Designing an antibody Fv against a DUF3127 protein

The target is a DUF3127 domain-containing protein from Bacteroidota: MEINGTLVSLLETNSGVGANGPWKKKTFVIETKDKFPKKVAITAWNEQADLADKLSSGSELKISFNLESREFNGKWYTDVKAWKIETFSGSAVSNENNDIPDFIPDETDPLPF

The starting Fv, numbered sequentially along each chain, is: VH: QVQLVQSGAEVKKPGSSVKVSCKASGGTIKDLAISWVRQAPGQGLEWMGWIFLFLDLLNYAQKFQGRVIITADESSNTAYMELNSLKSEDTAVYYCAKIELDPGLSLSFMRYTALVIWGQGTMVTVSS VL: DIVLTQTPLSLPVSLGDQASISCRSSQSLLSSFGENALHWYLQKPGQSPKLLIYKASNRYSGVPDRFSGSGSGTDFTLKISRVEAEDLGVYFCSQNLKNNIFTFGAGTKLELK

The predicted pose of the binder on its target:
Amino acid sequence: MEINGTLVSLLETNSGVGANGPWKKKTFVIETKDKFPKKVAITAWNEQADLADKLSSGSELKISFNLESREFNGKWYTDVKAWKIETFSGSAVSNENNDIPDFIPDETDPLPF
Amino acid sequence: QVQLVQSGAEVKKPGSSVKVSCKASGGTIKDLAISWVRQAPGQGLEWMGWIFLFLDLLNYAQKFQGRVIITADESSNTAYMELNSLKSEDTAVYYCAKIELDPGLSLSFMRYTALVIWGQGTMVTVSS
Amino acid sequence: DIVLTQTPLSLPVSLGDQASISCRSSQSLLSSFGENALHWYLQKPGQSPKLLIYKASNRYSGVPDRFSGSGSGTDFTLKISRVEAEDLGVYFCSQNLKNNIFTFGAGTKLELK
């Protein structure tokens, strides 16, 4: 699954130790570029969290993500988990000096834990 | 109406270990985020670490890294704090406390707020 | 580590007085969610601490309305409009902004003149 948006807010970076060793988490909010923009809260783990830490406000992003839901205290919660974060300068005009093609990885990659 | 009841006072010798228990009632320990805080006589409060089994999260204060072990046992509905290599300056009242949780939109956006429910405290005295 | 500095360390009062306690943080406590991760506790003699105010200004359930919290960022204040005998004890501010790592102020002892 993929979504395009503009970085609105970087939330805090968290870290600690779990059953599978050390972990790092970064949460952030993007705004979609639709006729009716929507805000989407996204979580990045480990290597993707390191990439998210380097994002600037207003960056244009393409986020490849998985959805996961868990029940807690009688309610279901869904997380939007990023497995790839792409930034681009977003040129609508074709320039011969653009030498970086966009690649979309295979979406069958395993969900992060 | 969660309640936290701690084990009784202990007297320990330097170099030994102590394991303080914190039994929950009115809630399931797996679903509680439990913090440990100590207070030396006449001193302020000092945070030691916290555990939240549901999200498999554990964190220790840097000062206690390597000496403290925080665990929780679902079958007994009890959290534990073990402090090793005790010194006289470890003489304190040890508290467990429930961290208030706000999941917000998703579990990854879990917000941890204040220490809303405290155990009664466990006095640990370290003397020769 | 985020350091919290409380002033005064001792606050002698008469019953019915107004009381004001300051907590200053070495770093802003304003989270990415727009909330201040600053909390106030009262510890009466021989008792565990009890929560009074969370997120700088919210009274916890059962806390009398004579208690109020204010401030944002680095400077926070707890006020008691009319001190009662049951309000005597030691007041602590606390924060858990980054990684849910707690630190505490040194405490302010509210005591009778």

Every structure here is computed, and the effect of each substitution is inferred from a prediction rather than measured.

Does heavy L55E leave the Fv binding better or worse than the starting design? Better, by prediction, and it becomes the baseline. In CDR-H2, Leu55 only grazes target Arg70, whereas Glu55 forms salt bridges with both Arg70 and Lys25. An acid probably suits this pair of positive charges, which leucine cannot balance.

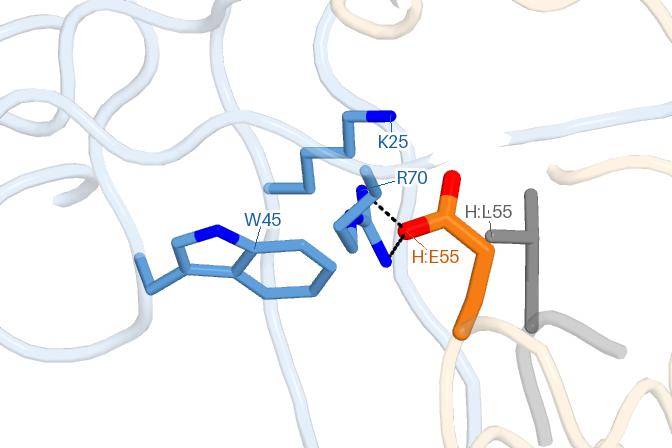
Heavy L55E, with the old side chain gray, the new one orange, and target Lys25, Trp45 and Arg70 blue. Each close-up shows one of several predicted models, with close polar atoms joined by dashes; some don't hold up in repeat predictions, and the text doesn't count them.

Is heavy L58A a gain or a loss for binding? A predicted gain, so it joins Glu55 in the baseline. Alanine keeps this CDR-H2 position's backbone hydrogen bond to target Trp23 but gives up leucine's packing against the target loop at Gly18 and Ala19. Heavy Tyr60 now reaches Ala19, suggesting that a smaller side chain lets the loop settle against the framework.

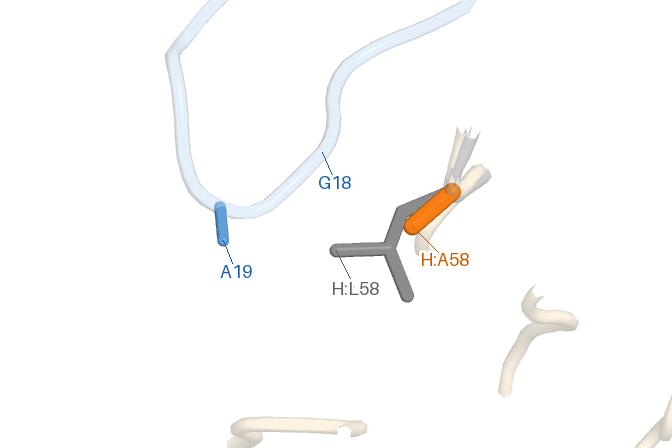
Heavy L58A beside target Gly18 and Ala19.

What, is the effect of heavy A58W, F109M and M110W together? Negative, in the model, so the baseline stands. Trp58 lies against target Val17, Gly18 and Ala19. In CDR-H3, Met109 trades target Leu11 for Thr27, and Trp110 adds Tyr77 to an existing Phe72 contact. Heavy Asn59 and Tyr60, however, lose their hydrogen bonds to Val17's backbone, which bonds to Trp58 instead. Bulk at 58 may disturb that pairing, though the three substitutions cannot be separated.

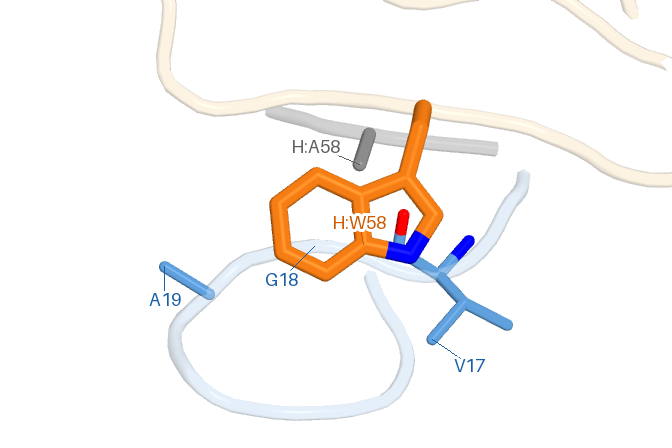
Heavy A58W beside target Val17, Gly18 and Ala19.

Does heavy L107F with light K98V and N100D bind better or worse than the baseline? Worse, according to the prediction, and none is kept. In CDR-H3, Leu107 rests against target Arg70 and Tyr77; phenylalanine retains only Tyr77, and heavy Pro103 loses target Phe72. In CDR-L3, position 98 has no lasting contact either way, while Asp100 loses asparagine's faint touch on target Asn14. Any of these losses could contribute.

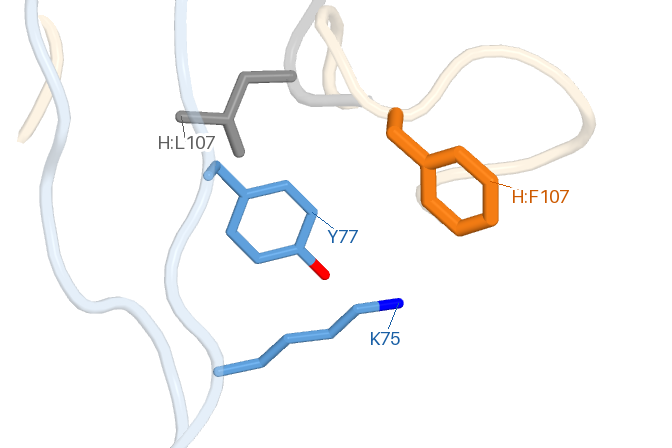
Heavy L107F near target Lys75 and Tyr77, with the old binder laid onto the new pose.

Would you call heavy L107P a gain or a loss? Seemingly neither: predicted binding is about equal, and leucine stays. Proline keeps target Tyr77 and exchanges Arg70 for Phe72. Meanwhile heavy Pro103 leaves both aromatic rings and heavy Phe109 leaves target Leu11, so the new packing may merely offset the old.

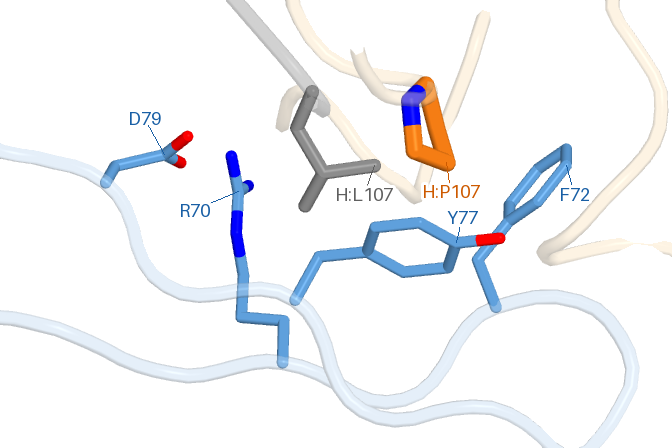
Heavy L107P among target Arg70, Phe72, Tyr77 and Asp79.

What is the effect of light K98V alone? Neutral, by prediction, and it is not adopted. Neither lysine nor valine holds a contact with the target, and a new touch between heavy Phe109 and target Thr27 brings no evident benefit. The earlier setback involving K98V therefore more likely reflects its companions.

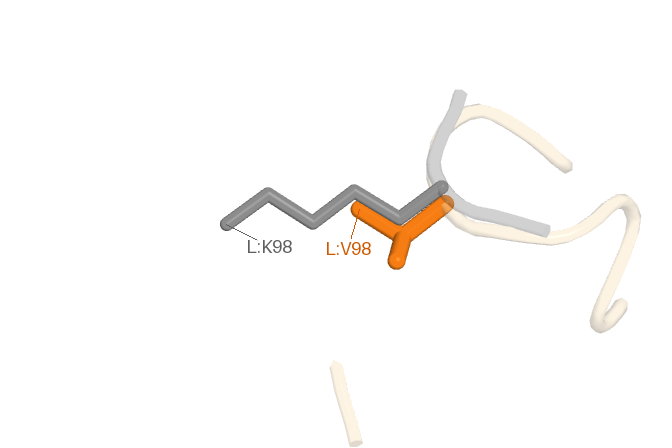
Light K98V, with no target residue near enough to draw.

With heavy L107P, F109L and A114G together, does the Fv hold the target more or less tightly than the baseline does? More tightly, in the model, and all three enter the baseline. Pro107 again swaps target Arg70 for Phe72 while keeping Tyr77. Where Phe109 met target Leu11 and Ala41, Leu109 meets Leu11, Glu12 and Thr27; position 114, also in CDR-H3, stays without a lasting contact. Heavy Lys30 and Asp31 gain hydrogen bonds to the target backbone at Glu71 and Asn73, although heavy Phe54 and Pro103 lose some packing. Since proline alone changes little, the gain presumably involves leucine's fit on the strands, glycine's flexibility, or their interplay with proline.

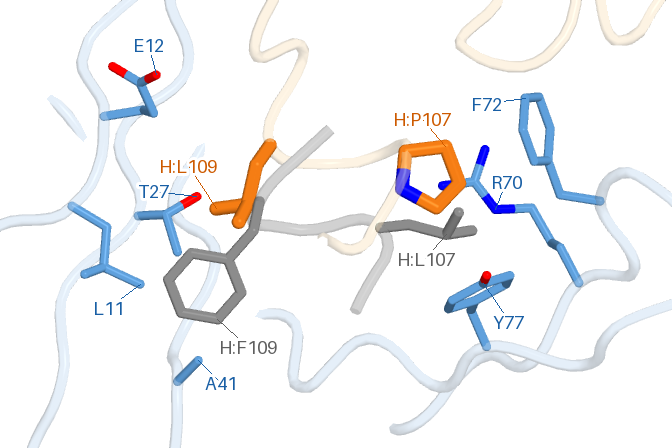
Heavy L107P and F109L with target Leu11, Glu12, Thr27, Ala41, Arg70, Phe72 and Tyr77.

Is a candidate with heavy A58L and P107L plus light N58D a gain or a loss? A large predicted loss, and it is set aside. Heavy Leu58 returns to target Gly18 and Ala19, and Leu107 adds target Arg70 and a backbone hydrogen bond to Asp79. Light position 58, in CDR-L2, has no steady contact in either form. Heavy Lys30 and Asp31 lose their hydrogen bonds to the target, and the added contacts apparently do not compensate.

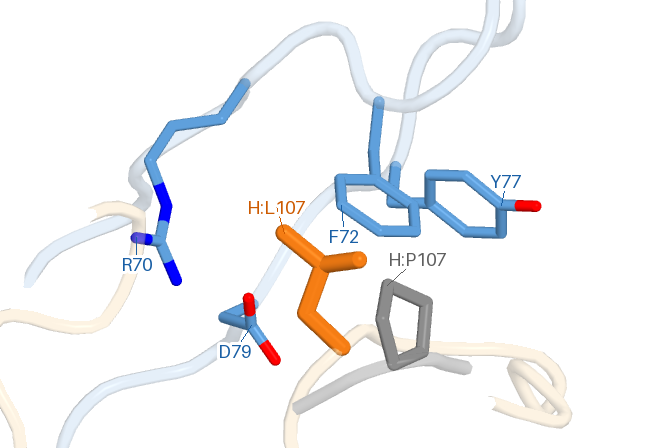
Heavy P107L among target Arg70, Phe72, Tyr77 and Asp79.

What effect do heavy S108Q and M110V have alongside light F33E? Strongly negative, as computed, so the baseline holds. Gln108 touches target Asp79 but lacks serine's hydrogen bond to it. The shorter Val110 loses methionine's packing against target Asn14 and Trp23. In CDR-L1, Glu33 loses phenylalanine's contacts with target Leu11 and Glu12, and may be repelled by the latter. Each substitution removes something, so none can take the blame alone.

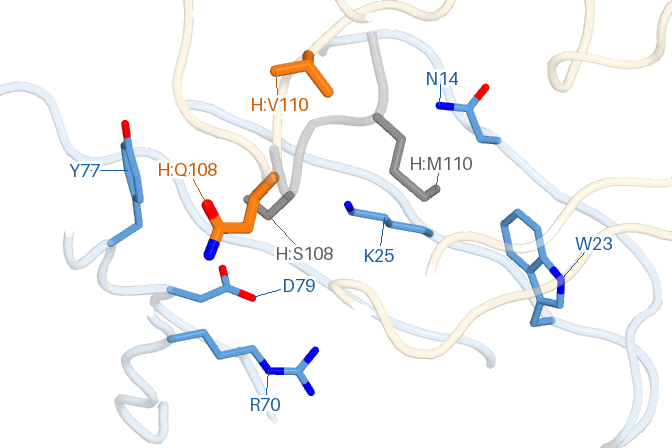
Heavy S108Q and M110V with target Asn14, Trp23, Lys25, Arg70, Tyr77 and Asp79.

Does heavy S106I strengthen or weaken the Fv's grip on the target? It weakens it, by prediction, and serine stays. In CDR-H3, Ser106 sits against target Tyr77, whereas isoleucine only brushes Thr27 and Ala41. Despite new contacts elsewhere, heavy Glu55 loses its salt bridge to target Arg70, Pro107 its packing with Phe72, and Ser108 its hydrogen bond to Asp79. The branched side chain probably unsettles the loop.

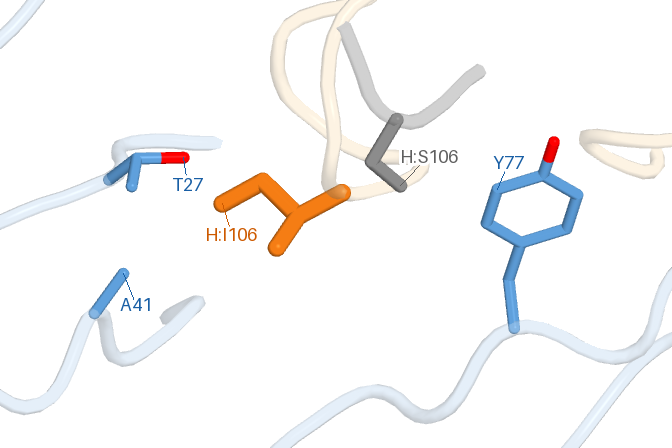
Heavy S106I near target Thr27, Ala41 and Tyr77.

Would you expect a gain or a loss from heavy D31Y? The model gives a loss, and aspartate stays. In CDR-H1, Asp31 touches target Phe72 and Asn73 and hydrogen-bonds to Asn73's backbone. Tyrosine keeps only Phe72, and heavy Lys30 loses its bond to target Glu71. A large ring seems a poor replacement for these polar links.

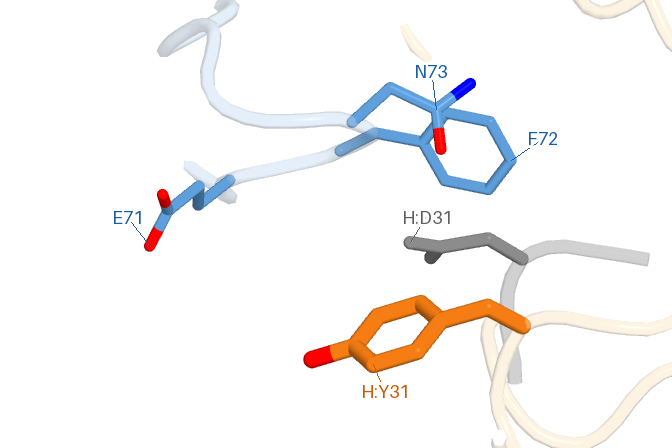
Heavy D31Y beside target Glu71, Phe72 and Asn73.

What is the effect of combining heavy L57M, A58L and P107L? Strongly negative, in the prediction, and none is carried forward. In CDR-H2, Met57 keeps target Trp23 but loses Trp45, while Leu58 makes its backbone hydrogen bond to Val17 instead of Trp23. Leu107 again adds target Arg70 and Asp79. The Fv shifts on the target, and heavy Lys30, Asp31 and Trp50 each lose a contact, so the cost may be spread widely.

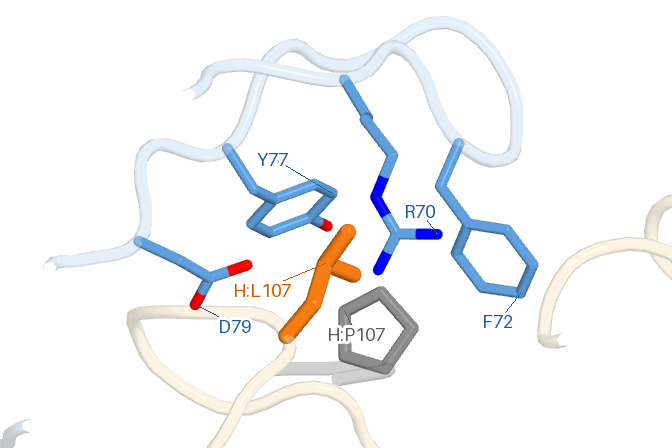
Heavy P107L with target Arg70, Phe72, Tyr77 and Asp79.

Do heavy D31Y and F54L with light N100T bind better or worse than the baseline? Far worse, as modelled, and the candidate is dropped. Tyr31 trades target Asn73 for Glu71. In CDR-H2, Leu54 still touches target Arg70 and Phe72 but loses the backbone hydrogen bond to Arg70. Light Thr100 touches target Asn14 but hydrogen-bonds to Ser15's backbone instead. The pose moves, and heavy Phe52 leaves target Phe72. The drop exceeds that of D31Y alone, suggesting that one or both companions add harm.

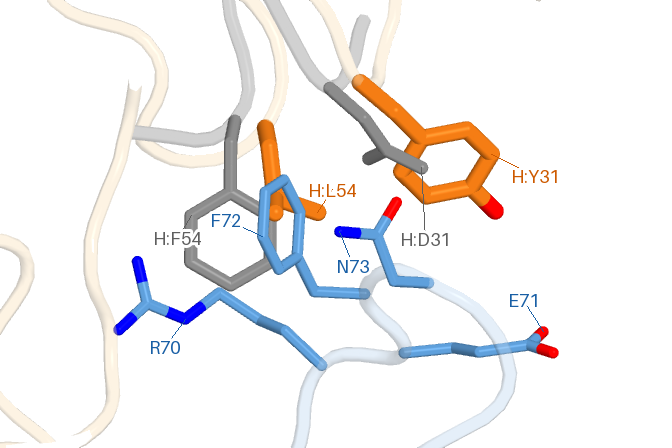
Heavy F54L and D31Y beside target Arg70, Glu71, Phe72 and Asn73.

Is heavy A58L by itself a gain or a loss? A large predicted loss, so alanine stays. Leucine keeps the backbone bond to target Trp23 and adds packing against Gly18 and Ala19, but heavy Tyr60 loses Ala19, and heavy Leu109 and Met110 lose target Glu12 and Asn14, respectively. Bulk here again appears to displace more useful contacts, and could explain much of the loss in both combinations containing A58L.

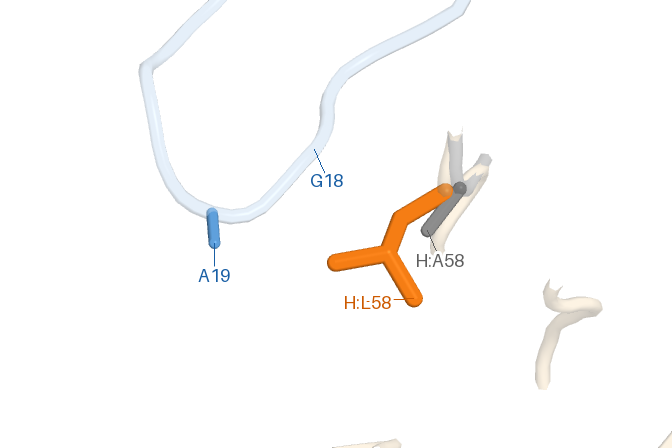
Heavy A58L beside target Gly18 and Ala19.

The best design, predicted to bind far better than the start, carries heavy L55E, L58A, L107P, F109L and A114G: VH: QVQLVQSGAEVKKPGSSVKVSCKASGGTIKDLAISWVRQAPGQGLEWMGWIFLFEDLANYAQKFQGRVIITADESSNTAYMELNSLKSEDTAVYYCAKIELDPGLSPSLMRYTGLVIWGQGTMVTVSS VL: DIVLTQTPLSLPVSLGDQASISCRSSQSLLSSFGENALHWYLQKPGQSPKLLIYKASNRYSGVPDRFSGSGSGTDFTLKISRVEAEDLGVYFCSQNLKNNIFTFGAGTKLELK

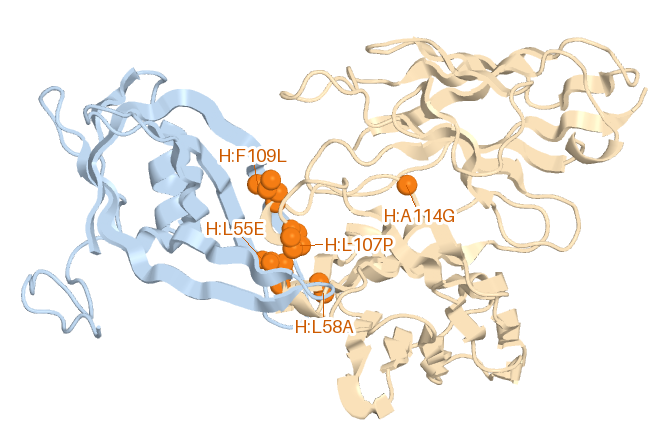
The whole final complex, with the target pale blue, the binder pale orange, and side chains that differ from the start as orange spheres.

What, then, does this target want? The predictions most directly favor an acid at heavy 55, facing target Lys25 and Arg70, and a small residue at heavy 58, which appears to let heavy Tyr60 lie along target Val17 to Ala19. They also favor short polar side chains at heavy 31 and 106, beside target Asn73 and Tyr77.

Evidence from combinations is less specific. It supports heavy Pro107 against target Phe72 and Tyr77 when accompanied by Leu109 and Gly114. It also favors keeping heavy Ser108's hydrogen bond to target Asp79, and the hydrophobic cover of heavy Phe54 on target Phe72, heavy Leu57 and Met110 on Trp23, and light Phe33 on Leu11.

The predictions disfavor leucine, and probably other bulky residues, at heavy 58, along with tyrosine at heavy 31 and isoleucine at heavy 106. Here a larger side chain tends to cost its neighbors their contacts, even when it gains some of its own.